User: The target is a bacterial anti-sigma factor antagonist: MQGFQVKVEIDNPNAVFNMNGDLTHESQKRMLDAYEKVVSSKMQNILLDFSHVDYINSAGMSVIITILTKAQNAQQALFACGLSQHFQKIFDMVGLLKYMPHYDTKDEAMKNI
The starting nanobody, numbered sequentially, is: QVQLQESGGGLVQAGGSLRLSCAASGSSVSDSIWGWYRQAPGKQREFVAISVGDATLLAGSVKGRFTISRDNAKNTVYLQMNSLEPEDTAVYYCNVLRGFDIYWGQGTQVTVSA

Here is the predicted structure of the unmutated complex.
């Protein structure tokens, strides 16, 4: 299998997006389809796991922000884990980490959300 | 390289409106993420708004009063600020995230008098 993949792991009230590959314009459909699955299940918390994401461009950032906006409108909390130090800095500089708190690992995130 | 120039700041009475503009020059920024931020004296810089694709995100403190919009043909993003309050007084900065690079403007002062 090539290209971006996302697997949604549901553990009510939490959903985990296990992402693999690059976040670009090509990842948009899979990410938005995965989010619709979470909306239909009415999860309270969504965790985006970036530990297998090596590259994020502006289109990928657009997808993440779109999901954040949708989650806020549905009164869902969005969280992140596993970002590289480089992308943590970028997310912090644009202000996203105040709206999508970051944890080092999935296990750490799941203990705190 | 991308250079950003904010404009539209000034002095306004509480309840008034201002429209800020941020024009980009240099490389094209049509596929970029645009943001507005503000910094009041003695405070940390605060997120105000982001525009990306058809989506926008507004800080809770300005939701319902501010609107962000873009004109890609002019490489310009706007912040429409309505129902201004003295707490909105700050230097307003725009930025653009293009690829891995973040470009900042120089800022424009907004002052809201009681």
């Amino acid at each position: 299998m090539q290209g971006f993949q996302v697997k949604v792991e549901i553990d009510n009230p939490n959903a985990v997006f296990n992402m693999n590959g690059d976040l670009t314009h090509e990842s948009q459909k899979r990410m938005l389809d995965a989010y619709e699955k979470v909306v239909s299940s009415k999860m309270q918390n969504i965790l985006l796991d970036f530990s297998h994401v090596d590259y994020i461009n502006s289109a990928g950032m657009s997808v993440i922000i779109t999901i954040l906006t949708k989650a806020q409108n549905a009164q869902q909390a969005l969280f992140a884990c596993g970002l590289s130090q480089h992308f943590q800095k970028i997310f912090d500089m644009v202000g996203l980490l105040k709206y999508m708190p970051h944890y080092d690992t999935k296990d750490e995130a799941m203990k705190n959300i | 390289q991308v250079q950003l120039q904010e404009s539209g700041g000034g002095l306004v009475q509480a309840g008034g409106s201002l429209r800020l503009s941020c024009a980009a020059s240099g490389s094209s920024v049509s596929d970029s993420i645009w943001g507005w931020y503000r910094q009041a004296p003695g405070k940390q810089r605060e997120f105000v708004a982001i525009s990306v694709g058809d989506a926008t995100l507004l800080a809770g403190s300005v939701k319902g009063r501010f609107t962000i919009s873009r004109d890609n043909a002019k490489n310009t993003v706007y912040l429409q600020m309505n129902s201004l309050e003295p707490e909105d007084t700050a230097v307003y900065y725009c930025n653009v995230l293009r690829g891995f690079d973040i470009y900042w403007g120089q800022g424009t002062q907004v002052t809201v008098s009681a």

Model: All structures and outcomes here are computed, so they describe predicted binding rather than measurements.

User: What does the first trial, V52P in the nanobody's CDR2, do?

Model: It is expected to reduce affinity. Proline touches the target's S62 and I65 just as valine does, so the contacts don't explain the loss. Its ring may restrict the loop's backbone unfavorably. The starting design remains the template.

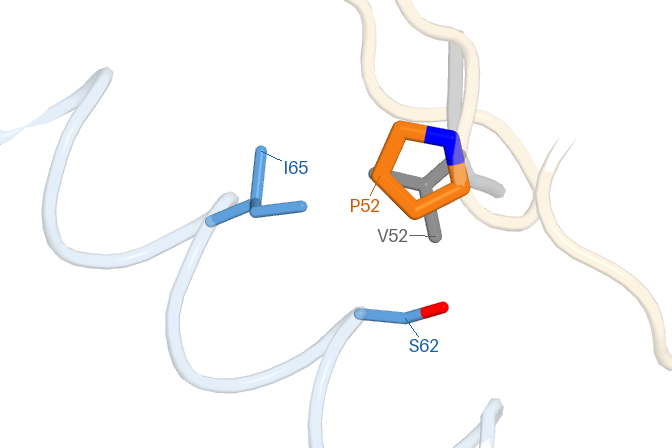
V52P beside target S62 and I65, with the old side chain gray, the new one orange and target residues blue. Throughout, dashed lines are the polar contacts of just the one model drawn; the text counts only contacts that most of the models share.

User: What about D31T in CDR1 together with I50E in CDR2?

Model: Predicted binding is greatly reduced. In the template, D31 makes a backbone hydrogen bond with the target's S58, and I50 rests against its I65. The variant has no reliable pose. A charge beside that hydrophobic side chain could be costly, but neither swap is isolated.

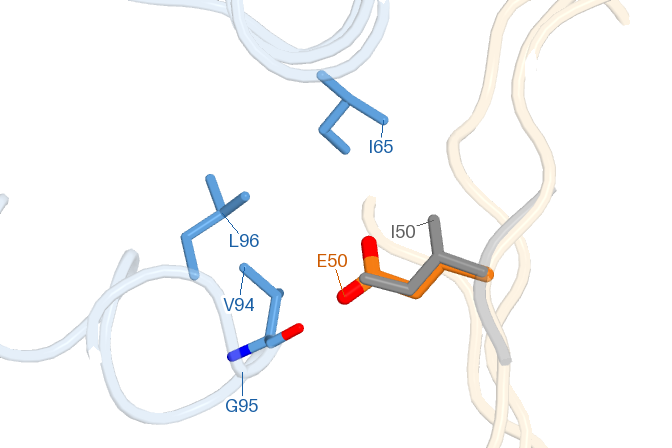
I50E with target I65, V94, G95 and L96.

User: And A59S, in the nanobody's CDR2?

Model: Predicted binding is essentially unchanged, so the template stays. Alanine and serine both only graze the target's Y99, suggesting that a small hydroxyl matters little at this edge. The nanobody's F100 gains contact with target I90, without evident benefit.

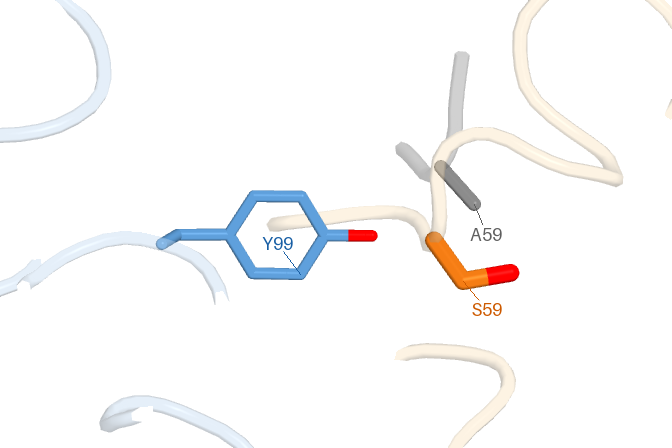
A59S with target Y99.

User: Suppose L57I in CDR2 is paired with N95G in CDR3.

Model: Affinity is expected to fall. L57 lies against the target's L68, while N95 has no consistent target contact. The variant cannot be placed with confidence. Isoleucine's branch near the backbone may fit poorly, or glycine may loosen the base of CDR3.

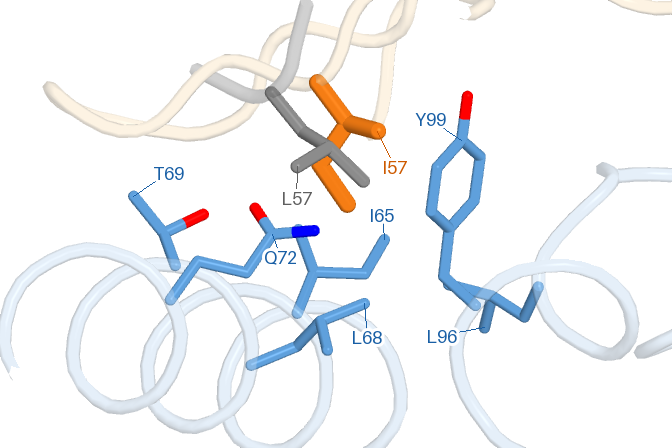
L57I with target I65, L68, T69, Q72, L96 and Y99.

User: How does V52G with L57Q fare?

Model: This pair reduces predicted binding, and its pose is uncertain. Glycine removes the side chain that meets the target's S62 and I65, and glutamine brings a polar amide to the position facing its L68. Lost hydrophobic contact at either site is a plausible cause.

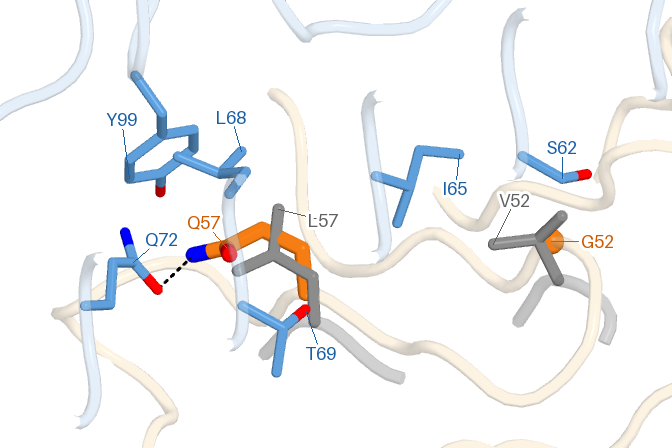
L57Q and V52G with target S62, I65, L68, T69, Q72 and Y99.

User: What happens with A55Y and T56I, both in CDR2?

Model: A large drop in affinity is expected. The small A55 sits against the target's T66, and T56 forms a backbone hydrogen bond with its T69. No dependable pose emerges for the variant. Extra bulk might push the loop away from that helix, though either swap could be responsible.

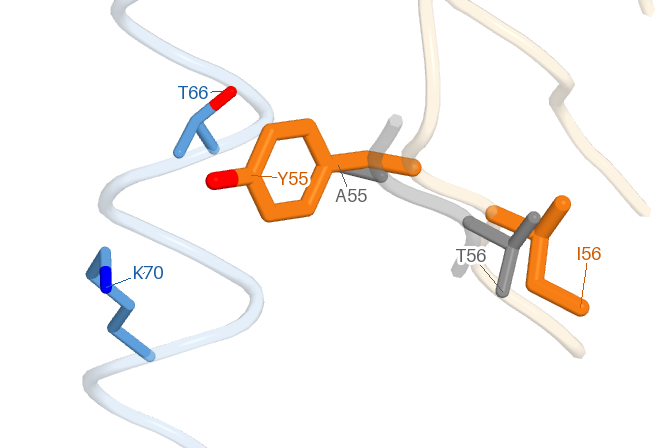
A55Y and T56I with target T66 and K70.

User: Next is I50Y, with I102M in CDR3.

Model: Predicted binding is sharply reduced. The two isoleucines touch the target's I65 and M93, respectively, and the variant's placement is unresolved. Tyrosine may be too large at 50, or flexible methionine may settle less well at 102.

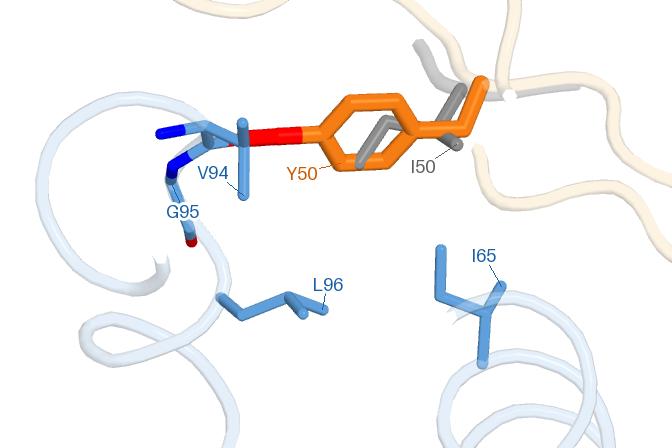
I50Y with target I65, V94, G95 and L96.

User: What about I50W and A59F in the nanobody?

Model: They are expected to reduce affinity. Tryptophan keeps isoleucine's contact with the target's I65, adds V94, G95 and L96, and hydrogen-bonds to the V94 backbone. Phenylalanine meets target L68, Q72 and Y99, where alanine only brushes Y99. These added contacts don't account for a loss, although fitting both rings might strain the interface.

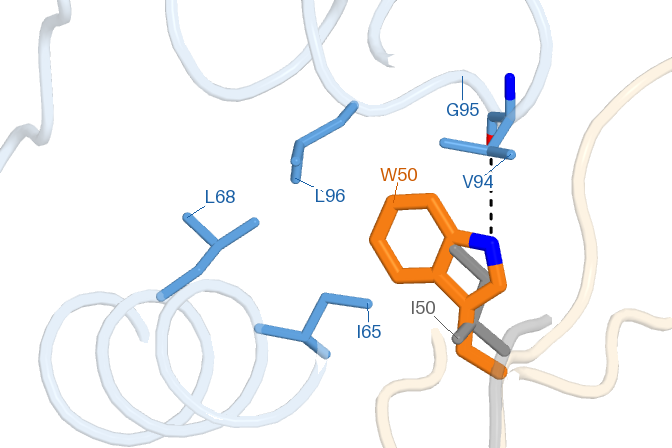
I50W with target I65, L68, V94, G95 and L96.

User: What does V52T do on its own?

Model: It leaves predicted binding about the same. Threonine has nearly valine's shape and still touches the target's S62, though it loses I65. That hydrophobic contact seems dispensable in this template, which is still the starting design.

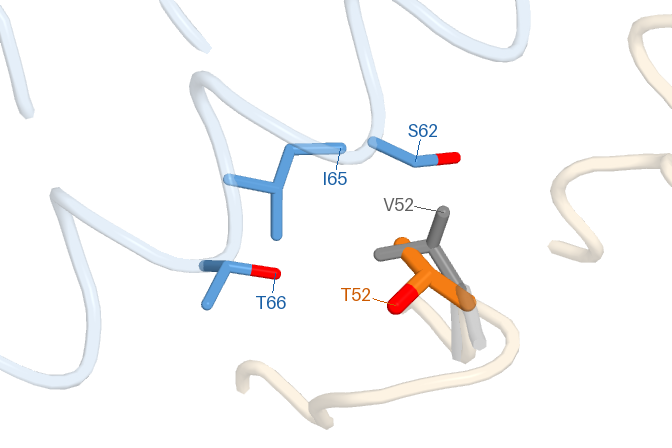
V52T with target S62, I65 and T66.

User: And V52Q combined with L57Q?

Model: Affinity is expected to drop steeply, and no trustworthy pose is found. Polar amides replace the hydrophobic side chains facing the target's S62, I65 and L68. The loss is larger than with V52G and L57Q, hinting that in this pairing a long polar side chain at 52 fits worse than none.

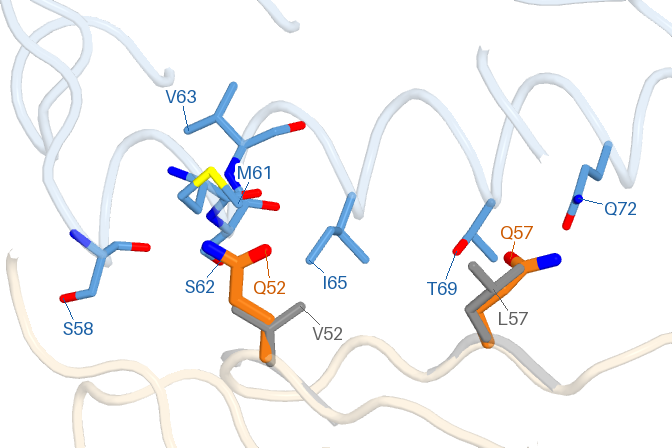
L57Q and V52Q, laid onto the template's pose, with target S58, M61, S62, V63, I65, T69 and Q72.

User: How about A55E with T56V?

Model: Predicted binding is reduced. Glutamate adds length and charge where alanine meets the target's T66. Valine removes the hydroxyl from T56, whose bond to target T69 involves backbone and need not depend on that group. With the new pose in doubt, the cause stays open.

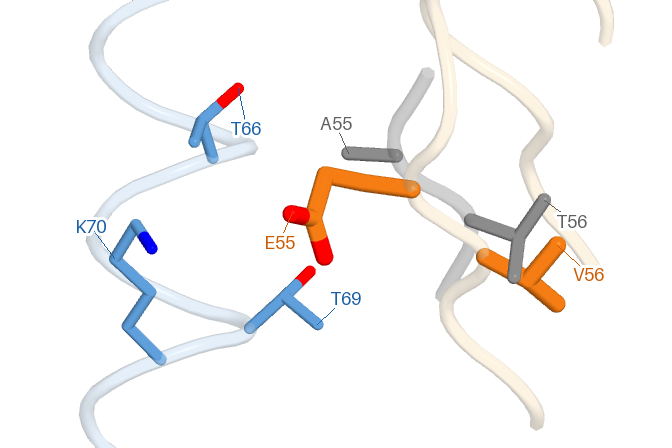
A55E and T56V with target T66, T69 and K70.

User: What does G53L in CDR2 do?

Model: It is expected to enhance affinity, and this design becomes the template. Glycine hardly reaches the target's S62, whereas leucine lies against both its A59 and S62, probably covering unused helix surface. Nearby, the nanobody's I50 gains target L96, V52 gains S58 and A55 gains S62. The nanobody's F100 loses target Y55 and F87, so the interface seems to shift as well.

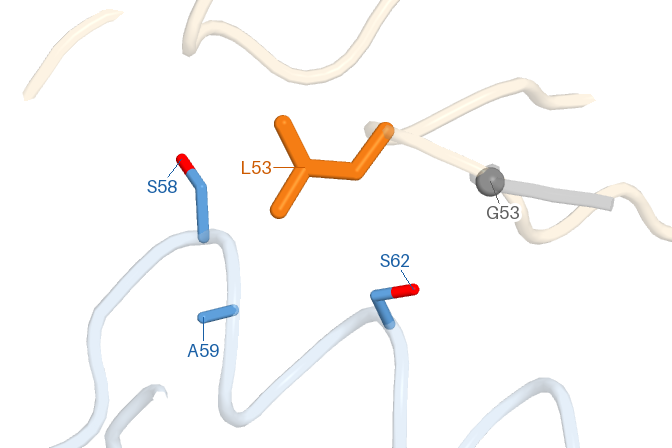
G53L with target S58, A59 and S62.

User: What follows from I33L in CDR1 plus F100D in CDR3?

Model: Predicted binding is improved, and both swaps join the template. Leucine keeps isoleucine's contacts with the target's M61 and V94. At 100, phenylalanine leans on target H86 and I90, while aspartate gives up I90 and hydrogen-bonds to H86. A carboxylate is a natural partner for histidine, but leucine's shape could also contribute, so the credit belongs to the pair.

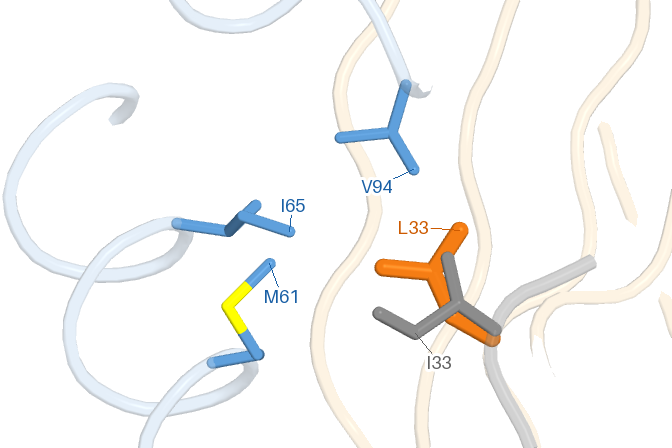
I33L with target M61, I65 and V94.

User: And L57F together with I102L?

Model: A large gain in affinity is expected, making this the template. Leucine at 57 touches only the target's L68, while phenylalanine spans L68, T69, Q72 and Y99. Position 102 stays against target M93. Elsewhere, the nanobody's I50 picks up target I65, V52 reaches M61, and framework K63 hydrogen-bonds to Q72. The broad ring plausibly seats CDR2 more snugly, though its effect is not separated from I102L.

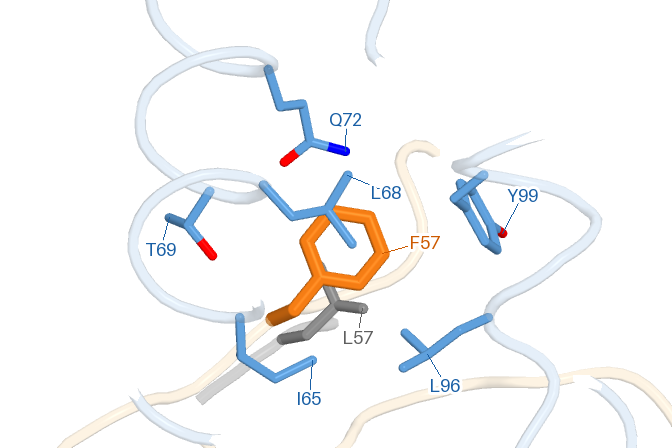
L57F with target I65, L68, T69, Q72, L96 and Y99.

User: What does V52T do in this template?

Model: Here predicted binding is greatly reduced, so valine stays. V52 now contacts the target's S58, M61, S62 and I65, with a backbone hydrogen bond to S62. Threonine touches and hydrogen-bonds to S62 alone. The nanobody's L33 and I50 also lose target V94, and L53 loses target A59, although A55 gains T66. The same swap is neutral in the starting design, so the position seems to have become more enclosed and less tolerant of a hydroxyl.

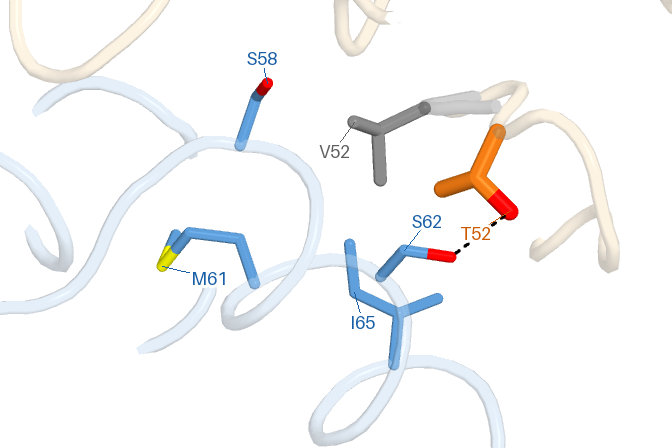
V52T with target S58, M61, S62 and I65.

User: And I50V?

Model: Expected affinity is about the same, and the template keeps I50. The shorter valine holds on to the target's I65 but loses V94. Meanwhile, the nanobody's F47 gains target L96 and A55 gains T66, which may compensate.

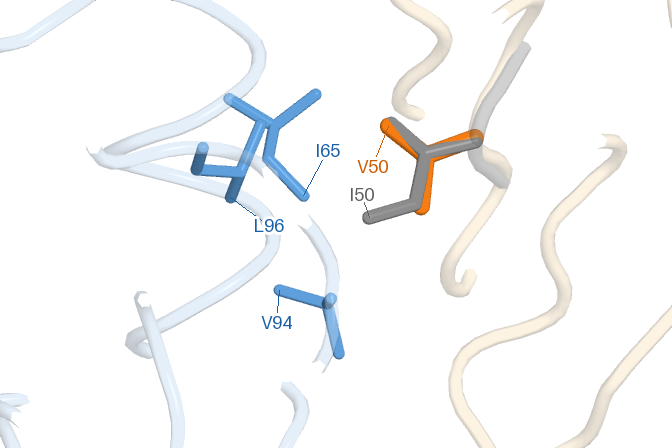
I50V with target I65, V94 and L96.

User: Which design comes out best, and what does this target want?

Model: The best carries I33L, G53L, L57F, F100D and I102L. Its predicted binding is greatly improved over the start, and its interface is modelled with confidence.
Its sequence is: QVQLQESGGGLVQAGGSLRLSCAASGSSVSDSLWGWYRQAPGKQREFVAISVLDATFLAGSVKGRFTISRDNAKNTVYLQMNSLEPEDTAVYYCNVLRGDDLYWGQGTQVTVSA

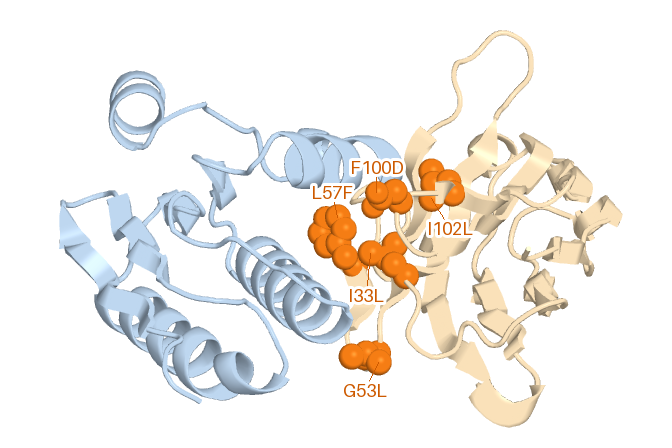
The final complex, with the target pale blue, the nanobody pale orange and side chains that differ from the start as orange spheres.

The predictions favor a largely hydrophobic CDR2 laid along the target's helical surface from S58 to Q72. That means valine at 52 against target M61, S62 and I65, leucine at 53 over target A59 and S62, and isoleucine or valine at 50 beside I65. Phenylalanine at 57, favored together with L102, covers the target's L68, T69, Q72 and Y99.

Around this core, the nanobody's L33, Y37, L97 and L102 meet the target's M61, I90, M93 and V94, and F47 meets Y99. Hydrogen bonds link the nanobody's D100 to target H86 and K63 to Q72 and N73, while backbone-mediated bonds join D31 to S58, Y37 to V94, V52 to S62 and T56 to T69.

The predictions disfavor proline at 52, and threonine there once its surroundings are closely packed. On the weaker evidence of paired swaps, they also argue against charge or large rings at 50, glycine or glutamine at 52, glutamine or isoleucine at 57, and replacing A55 and T56 together. Added contacts alone do not ensure better predicted binding, and a swap tolerated in one template needs checking again in the next.